# Designing an antibody interface for sporulation protein YqfC

The target is sporulation protein YqfC from Eubacteriales, and the binder is an antibody Fv. The site sets a mixed chemical problem. Ile46, Ile47, Val62, Leu72 and Ile92 offer greasy surface that rewards close, nonpolar contact. Among them sit charged Glu48, Arg55 and Arg64, along with strand backbone that needs hydrogen-bonding partners. A binder must cover the first without stranding the second.

Neither the structures nor the changes in binding described here were measured; all of them were computed. Binder residues carry the prefix H: (heavy chain) or L: (light chain), target residues carry none, and numbering is sequential along each chain.

Target sequence: MKKKKLQEVKSTVSEMFDLPKEITLNMPKMNLIGNSQMMVENHRGIIEYTPDLIRVNSTTGVIRVRGNQLNLRNIAADDIMINGDIKSIEFI

Starting design: VH: QVQLVQSGGGVVQPGRSLKLSCLASGYTFTNYSMNWVKQRPGRGLEWIGRIVPLIGYTHYNQDFKDRFTISRDKSKNTLYLQMNSLRPEDTAVYYCARSRGSPFFDWGQGTLVTVSS VL: DIQMTQSPSTLSASVGDRVTITCKASENIYDYLSWYQQKPGKAPKLLIYGASSLETGVPSRFSGSGSGTDFTLTISSLQPDDFATYYCGQNYSVNATFGQGTKVEVK

Modelled complex:
């Protein structure tokens, strides 16, 4: 795992590590592969979709992904894959 | 130049169905989300729902979810609103709109639907 | 759903007046607030996005301010073309919502 990708994954997992299972089963789960693919599980709806910006609702707030040439692919009913050149991930 | 040209309205009897169309041009249809908005005569704006045309993902205002369906045809750059079991309170102008980081930057001209016996 | 409350519902004004319309969100929407102008028989027209950014082609007498829950649309010197109904709308949440509208009419 590249240093930058690992740091982003560690930060997300670390924040959820000590939460009760009842809460963590409903939280968004994000898996990042490099800066080109991001899986979002347990989302609560797609708010905004453009080539530069994707906003996704979740139980912990809005996940805002900025980048270039972004697109989406459904994986399951509440799971999406974000592809493209991902520049930032923000929780607002 | 972005254009959203709407069609498919008219007068229908209660209990019937109607399908509205919104033809998009001047931009890449699959790069943005699209919305439908209802406006009853002399009333404000009420959001119906959203679609992401690239993948077909939809999300609805719960007041409309049971009777209204949003769909699209990517090959025709066309957005649709299927309205079933129409009631007199569905009498309104219906707008399609493209989102560009705010929900309603580019509006269609509106389509009047009248539901009367 | 996030409720959007506009004040006033109706406003009587004369050409040249400074007009202020407010919009209050029931929850923090950051700056995900837009202002629209609508004239009878016409589609809404975007004026302000991101709470304070002026849309291309909109006269500079229109301005927006605020963040969080309290927002303001200001027309610095009302012109004849500005008699219309104004709506705020939010797109922070997954369910977009609008204020009930403010009709600006001739005094």
């Amino acid at each position: 795992m590249k240093k930058k990708k690992l740091q982003e994954v560690k930060s997300t997992v670390s924040e959820m590590f000590d939460l009760p299972k009842e809460i963590t089963l409903n939280m968004p789960k994000m898996n990042l592969i490099g800066n080109s693919q991001m899986m979002v599980e347990n989302h609560r709806g797609i708010i905004e979709y453009t080539p530069d910006l994707i906003r996704v609702n979740s139980t912990t707030g809005v996940i805002r992904v900025r980048g270039n040439q972004l697109n989406l692919r459904n994986i399951a009913a509440d799971d999406i894959m974000i592809n493209g050149d991902i520049k930032s991930i923000e929780f607002i | 130049q972005v254009q959203l040209v709407q069609s498919g309205g008219g007068v229908v009897q209660p209990g019937r169905s109607l399908k509205l169309s919104c033809l998009a041009s001047g931009y890449t249809f699959t790069n943005y989300s699209m919305n439908w908005v209802k406006q009853r005569p002399g009333r404000g704006l009420e959001w119906i729902g959203r679609i992401v045309p690239l993948i077909g993902y939809t999300h609805y205002n719960q007041d409309f979810k049971d009777r209204f369906t949003i769909s699209r045809d990517k090959s025709k750059n066309t957005l649709y609103l299927q309205m079933n079991s129409l009631r007199p309170e569905d009498t309104a102008v219906y707008y399609c709109a493209r989102s560009r980081g705010s929900p309603f930057f580019d509006w269609g001209q509106g389509t009047l639907v009248t539901v009367s016996s | 759903d996030i409720q959007m409350t506009q004040s006033p519902s109706t406003l009587s004004a004369s050409v040249g007046d400074r007009v202020t319309i407010t919009c209050k969100a029931s929850e923090n929407i950051y700056d995900y607030l837009s202002w629209y102008q609508q004239k009878p028989g016409k589609a809404p027209k975007l004026l302000i996005y991101g709470a304070s950014s002026l849309e291309t082609g909109v006269p500079s007498r229109f301005s927006g301010s605020g963040s969080g829950t309290d927002f303001t649309l200001t027309i610095s010197s009302l012109q004849p073309d500005d008699f219309a109904t104004y709506y705020c709308g939010q797109n922070y949440s997954v369910n977009a919502t609008f204020g009930q509208g403010t009709k600006v009419e001739v005094k």

## Step 1: H:N31R + L:S53N

These mutations, in CDR-H1 and CDR-L2, left the modelled interface about as good as before, so the starting design remained the working design. H:Asn31 had rested against Pro51. H:Arg31 kept that contact and added side-chain hydrogen bonds to the backbone of Gln69 and Leu70. L:53 had no steady target contact before or after. Perhaps the new bonds only repaid the cost of taking a charged side chain out of water.

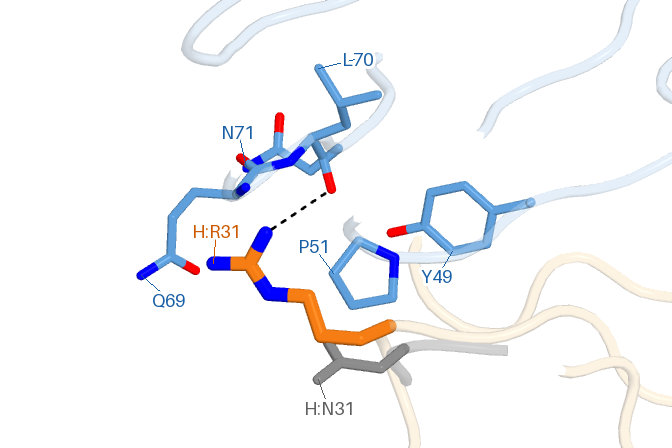
Close-up of H:N31R with target residues Tyr49, Pro51, Gln69, Leu70 and Asn71; the old side chain is gray, the new one orange and the target blue. Each close-up shows one of several predicted models, with close polar atoms joined by dashes; some don't hold up in repeat predictions, and the text doesn't count them.

## Step 2: H:V52P + H:L54M

This CDR-H2 pair was predicted to impair binding severely, and the working design stood. H:Val52 had covered Ile46 and Tyr49, while H:Leu54 had leaned on Tyr49. The variant gave no trustworthy placement on the target, so its contacts cannot be read. Proline's rigidity may have disturbed the loop, though the pair was never separated.

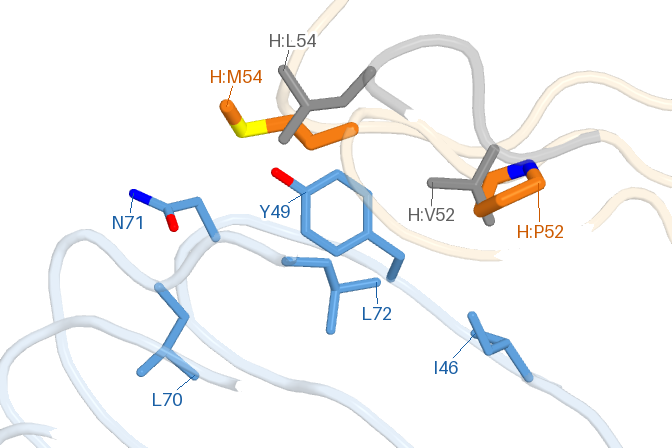
Close-up of H:V52P and H:L54M, laid onto the earlier design's pose, with target residues Ile46, Tyr49, Leu70, Asn71 and Leu72.

## Step 3: H:G101R + L:Y92R

The modelled interface improved, and both mutations entered the working design. On the contacts alone this is surprising. H:Gly101 in CDR-H3 had made a backbone hydrogen bond to Glu48, and H:Arg101 had no steady contact. L:Arg92 in CDR-L3 kept its backbone bond to Arg55, its packing against Val62 and its side-chain bond to the backbone of Ile92, but lost the packing against Ile92. Elsewhere, H:Ser33 gained packing and a side-chain hydrogen bond at Tyr49, while H:Tyr57 left His43. The Ser33 gain may have helped, but the contacts do not settle it.

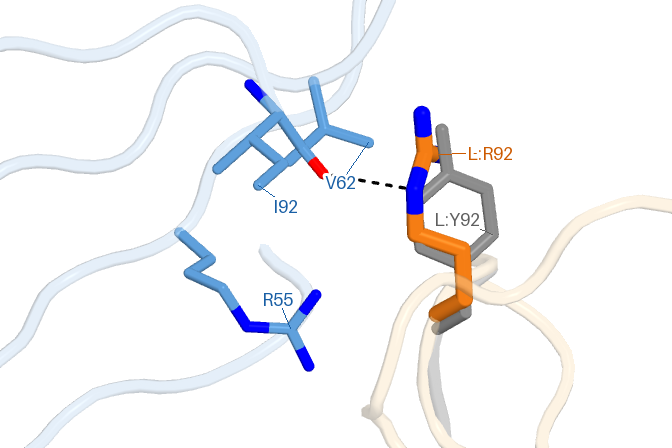
Close-up of L:Y92R with target residues Arg55, Val62 and Ile92.

## Step 4: H:N31Y + H:I55Y + L:Y32Q + L:V94N

Binding was predicted to suffer badly, and nothing was carried forward. Before the change, H:Asn31 met Pro51 and H:Ile55 covered Leu72. L:Tyr32 packed against Arg55 and Ile92 and hydrogen-bonded to Arg64, while L:Val94 filled space beside Gly45, Ile47 and Asn57. The variant could not be placed reliably. Putting polar amides at two light-chain positions that face nonpolar surface probably hurt, but four mutations share the result.

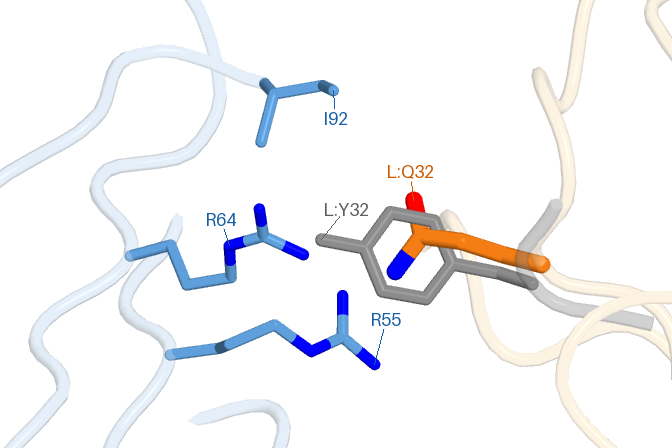
Close-up of L:Y32Q, laid onto the earlier design's pose, with target residues Arg55, Arg64 and Ile92.

## Step 5: H:R100M + L:Y30H

The modelled interface deteriorated, and the working design was kept. H:100, in CDR-H3, brushed Glu48 and Thr50 lightly with either side chain. In CDR-L1, L:Tyr30 had packed against Ile92, whereas L:His30 found no steady contact. H:Leu54 gained Asn71 and Leu72, and H:Tyr57 gained His43, but H:Ser33 lost its packing against Tyr49. The smaller, more polar histidine plausibly covered Ile92 less well.

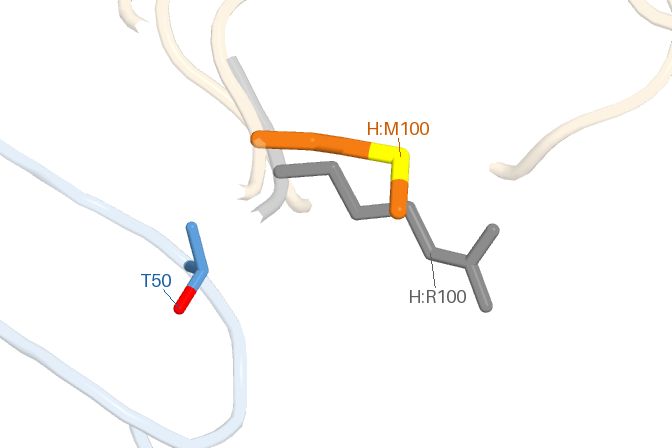
Close-up of H:R100M with target residue Thr50.

## Step 6: H:N31Q + H:L54Q + H:R101N + L:N91D

These four were predicted to improve binding and became part of the working design. H:Gln31 held the contact with Pro51, H:Gln54 formed a hydrogen bond to Tyr49, and H:Asn101 lightly touched Glu48. In CDR-L3, L:Asp91 kept the backbone hydrogen bond to Arg55 and added a salt bridge to it, despite lying near the like-charged Glu48. Pairing opposite charges at Arg55 is a likely contributor, though not an isolated one.

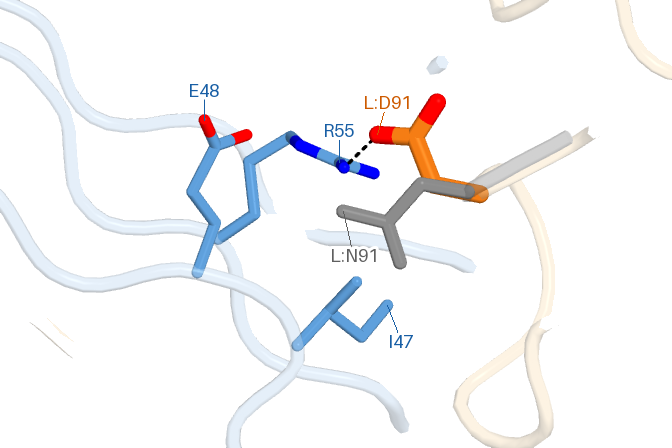
Close-up of L:N91D with target residues Ile47, Glu48 and Arg55.

## Step 7: H:P103R + L:V94Y

The predicted loss was large, and the working design did not change. H:Pro103 had made only slight contact with Glu48, while L:Val94 sat against Gly45, Ile47 and Asn57. No dependable complex emerged for the variant. A tyrosine may simply be too big for the space valine filled, but the arginine could equally share the blame.

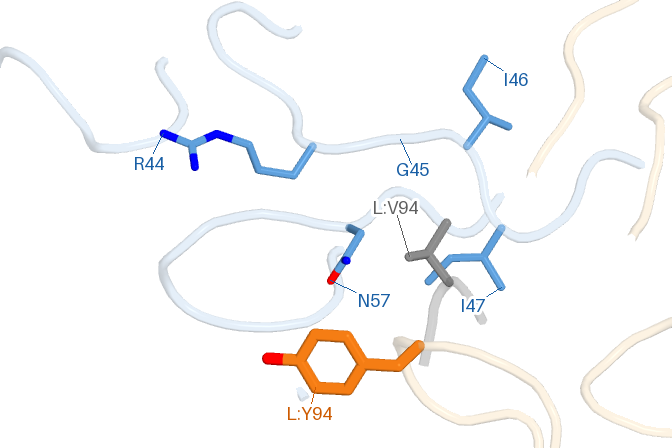
Close-up of L:V94Y with target residues Arg44, Gly45, Ile46, Ile47 and Asn57.

## Step 8: H:Y32L + H:Y57I

This pair was predicted to impair binding, and it was dropped. H:Tyr32 had packed against Thr50 and Pro51; H:Leu32 reached only Thr50. H:Tyr57 had covered Gly45 and Ile46 and hydrogen-bonded to the backbone of Ile46, whereas H:Ile57 kept only the packing against Ile46. H:His59 took over much of that role, but L:Val94 lost Ile47. The aliphatic side chains probably could not replace both the breadth and the polar group of tyrosine.

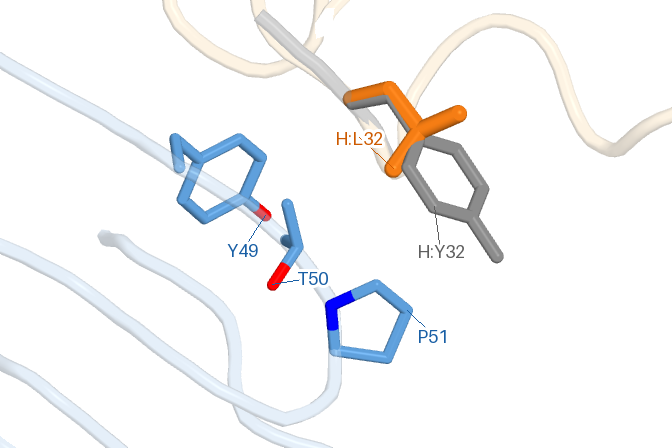
Close-up of H:Y32L with target residues Tyr49, Thr50 and Pro51.

## Step 9: H:Y32R + H:I55M + H:S99Y + H:R100G

The modelled interface deteriorated sharply, leaving the working design as it was. Many direct contacts survived: H:Arg32 still met Thr50 and Pro51, and H:Met55 still covered Leu72, Arg73 and Asn74. H:Tyr99 gained packing against Glu48, H:Gly100 grazed only Thr50, and H:Gln54 bonded to the backbone of Leu72. However, H:Ser33 lost its packing and side-chain bond at Tyr49, and H:Tyr57 lost its bond to the Ile46 backbone. Those lost polar contacts may explain part of the drop.

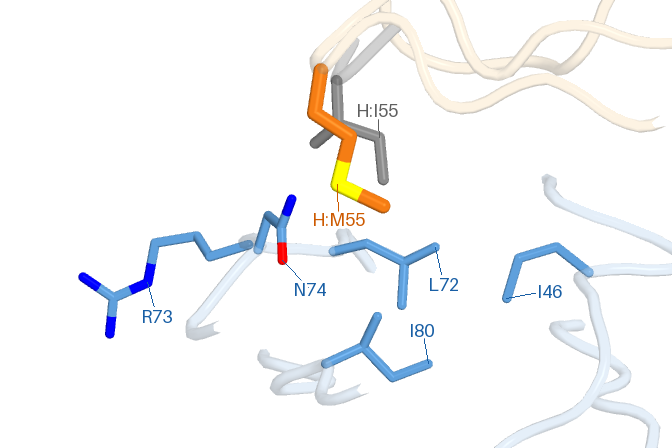
Close-up of H:I55M with target residues Ile46, Leu72, Arg73, Asn74 and Ile80.

## Step 10: H:Y32R + H:S33R + L:Y32R + L:R92P

A large loss was predicted, and none of the four was kept. H:Tyr32 had packed against Thr50 and Pro51, and H:Ser33 had bonded to and packed against Tyr49. L:Tyr32 had engaged Arg55, Ile92 and Arg64, while L:Arg92 had met Val62 and the backbone of Ile92. The variant had no reliable pose. An arginine at L:32, facing Arg55 and Arg64, would be expected to suffer charge repulsion.

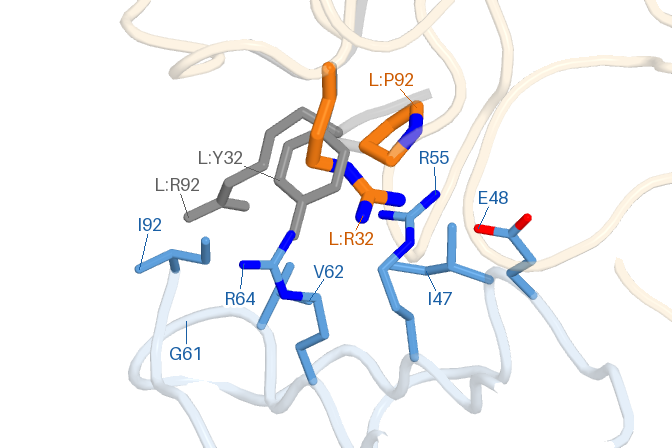
Close-up of L:Y32R and L:R92P, laid onto the earlier design's pose, with target residues Ile47, Glu48, Arg55, Gly61, Val62, Arg64 and Ile92.

## Step 11: H:V52T + L:V94T

Binding was predicted to be far weaker, so the working design stayed put. H:Thr52 retained the contacts with Ile46 and Tyr49. L:Thr94 gave up valine's packing against Gly45, Ile47 and Asn57 for one hydrogen bond to Asn57. H:Gln54 gained packing against Tyr49 and H:Tyr57 gained His43, but H:Ser33 lost its packing against Tyr49 and H:Tyr57 its bond to the Ile46 backbone. Trading nonpolar cover for a hydroxyl seems a poor exchange here.

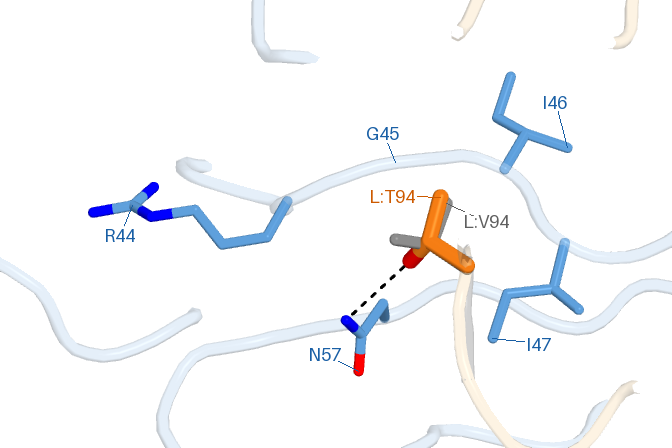
Close-up of L:V94T with target residues Arg44, Gly45, Ile46, Ile47 and Asn57.

## Step 12: H:Y32D + L:S93R

The modelled interface deteriorated greatly, and the mutations were set aside. H:Tyr32 had covered Thr50 and Pro51, while L:Ser93 had only skimmed Ile47. The variant's placement was too uncertain to interpret. Aspartate, small and charged, is a poor substitute for an aromatic ring against proline, which may account for some of the loss.

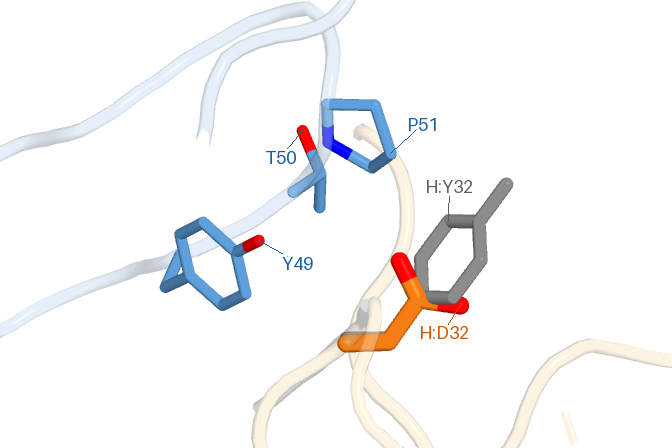
Close-up of H:Y32D with target residues Tyr49, Thr50 and Pro51.

## Step 13: H:Y32H + L:Y30L

This combination was predicted to impair binding, and the working design held. H:His32 preserved the packing against Thr50 and Pro51. L:Leu30, however, made only marginal contact with Ile92, where tyrosine had packed firmly. Losing the larger aromatic surface there is a plausible cause.

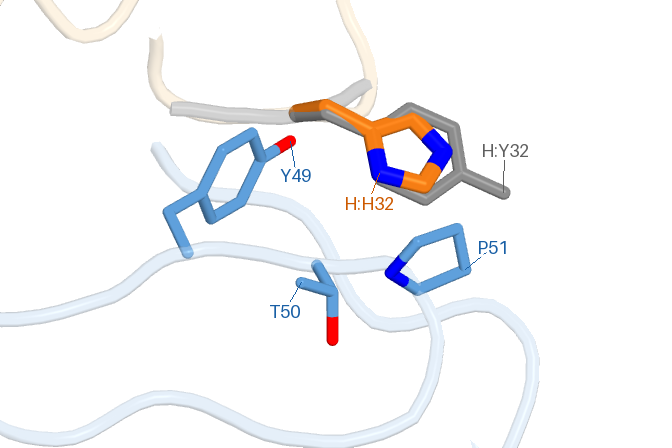
Close-up of H:Y32H with target residues Tyr49, Thr50 and Pro51.

## Step 14: H:S33G + H:R100N + H:P103K + L:S93G

The predicted damage was large, and all four were discarded. The binder shifted on the target. H:Gly33 lost serine's contacts with Tyr49 and only grazed Thr50, H:Tyr32 left Thr50 and Pro51, and H:Arg50 lost its bond to the Ile46 backbone and came near like-charged Arg55. New contacts appeared too: H:Asn100 with Thr50 and Asp52, L:Gly93 through its backbone with Arg55, H:Gln54 with Tyr49 and H:Ile55 with Ile46. They evidently did not compensate.

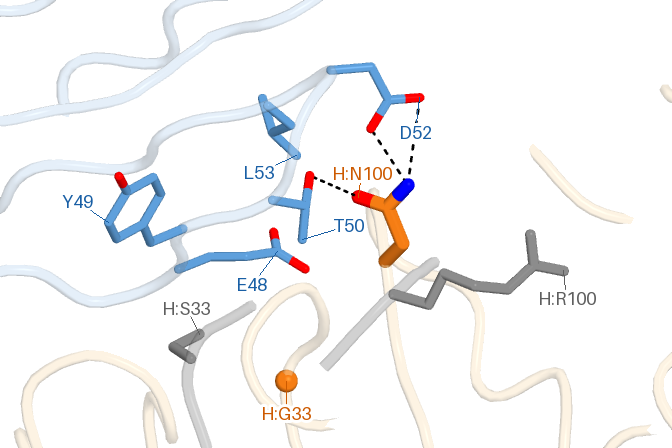
Close-up of H:R100N and H:S33G with target residues Glu48, Tyr49, Thr50, Asp52 and Leu53.

## Step 15: H:S33P + H:Y57E + H:S99P + H:P103K

Binding was predicted to fall steeply, and the working design was retained. H:Ser33 had hydrogen-bonded to and packed against Tyr49, and H:Tyr57 had covered Gly45 and Ile46. H:Ser99 and H:Pro103 had made only light contacts around Glu48. The variant had no dependable pose. A charged glutamate against Ile46 probably fits badly, but the prolines may matter as much.

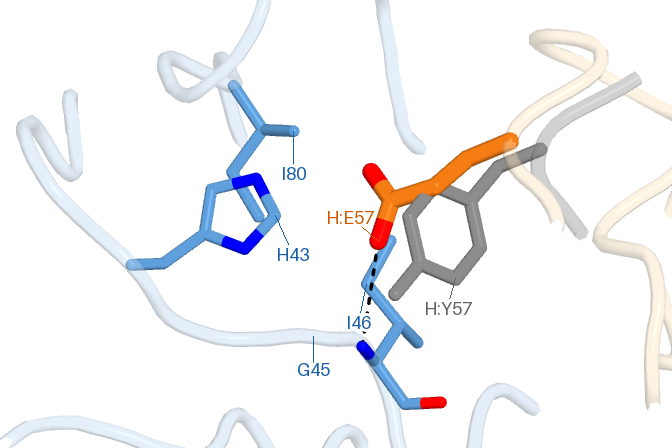
Close-up of H:Y57E with target residues His43, Gly45, Ile46 and Ile80.

## Step 16: H:R50I + H:P103A

The modelled interface improved, and both mutations were adopted. H:Arg50 in CDR-H2 had packed against Ile47 and bonded to the backbone of Ile46 and Ile47; H:Ile50 only lightly touched Ile46, Ile47 and Glu48. H:Ala103 had no steady contact. Meanwhile H:Asn101 gained a backbone hydrogen bond to Glu48, and H:Ser102 bonded to Glu48 through both backbone and side chain. These new CDR-H3 bonds may have outweighed the losses, but which mutation allowed them is unknown.

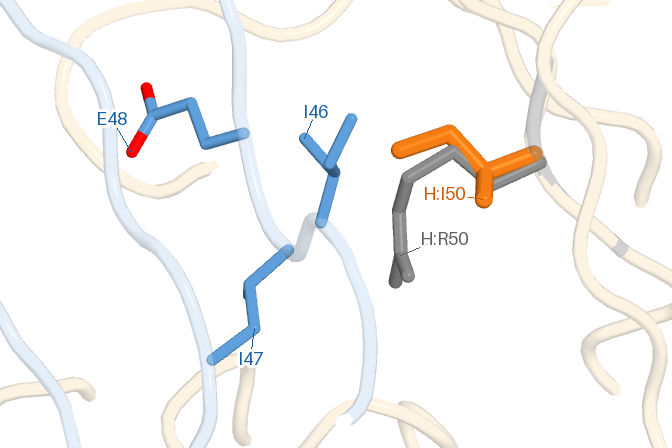
Close-up of H:R50I with target residues Ile46, Ile47 and Glu48.

## The final design

The design from step 16 was the best of the run, predicted to bind far better than the start. It carries H:N31Q, H:R50I, H:L54Q, H:G101N, H:P103A, L:N91D and L:Y92R.

Final design: VH: QVQLVQSGGGVVQPGRSLKLSCLASGYTFTQYSMNWVKQRPGRGLEWIGIIVPQIGYTHYNQDFKDRFTISRDKSKNTLYLQMNSLRPEDTAVYYCARSRNSAFFDWGQGTLVTVSS VL: DIQMTQSPSTLSASVGDRVTITCKASENIYDYLSWYQQKPGKAPKLLIYGASSLETGVPSRFSGSGSGTDFTLTISSLQPDDFATYYCGQDRSVNATFGQGTKVEVK

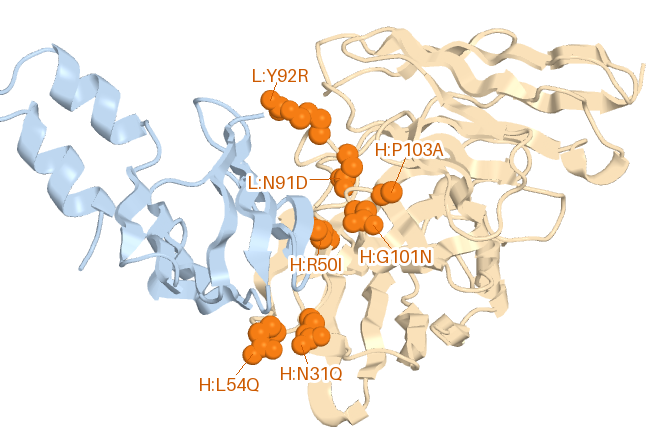
The whole final complex, with the target pale blue, the binder pale orange and the side chains that differ from the start shown as orange spheres.

## What this target wants from a binder

The predictions favor tyrosine at H:32, against Thr50 and Pro51: leucine, arginine, aspartate and histidine all appeared in weaker variants, even when contacts survived. They also favor tyrosine at H:57, which combines cover for Ile46 with a bond to its backbone, and at L:30 and L:32, around Ile92, Arg55 and Arg64. Valine suits L:94, where asparagine, tyrosine and threonine all accompanied large losses, and H:52 beside Ile46 and Tyr49. Isoleucine at H:55 covers Leu72.

Small, polar serine at H:33 serves Tyr49. L:Asp91 answers Arg55, and the CDR-H3 residues H:101 and H:102 can hydrogen-bond to Glu48. H:31 looks more forgiving, since asparagine, glutamine and arginine all kept Pro51 in contact.

What to avoid, on these predictions, is new proline in the binding loops, charge at the tyrosine positions, and polar replacements where valine covers nonpolar surface. Almost every mutation was tested in company, so these remain preferences, not isolated effects.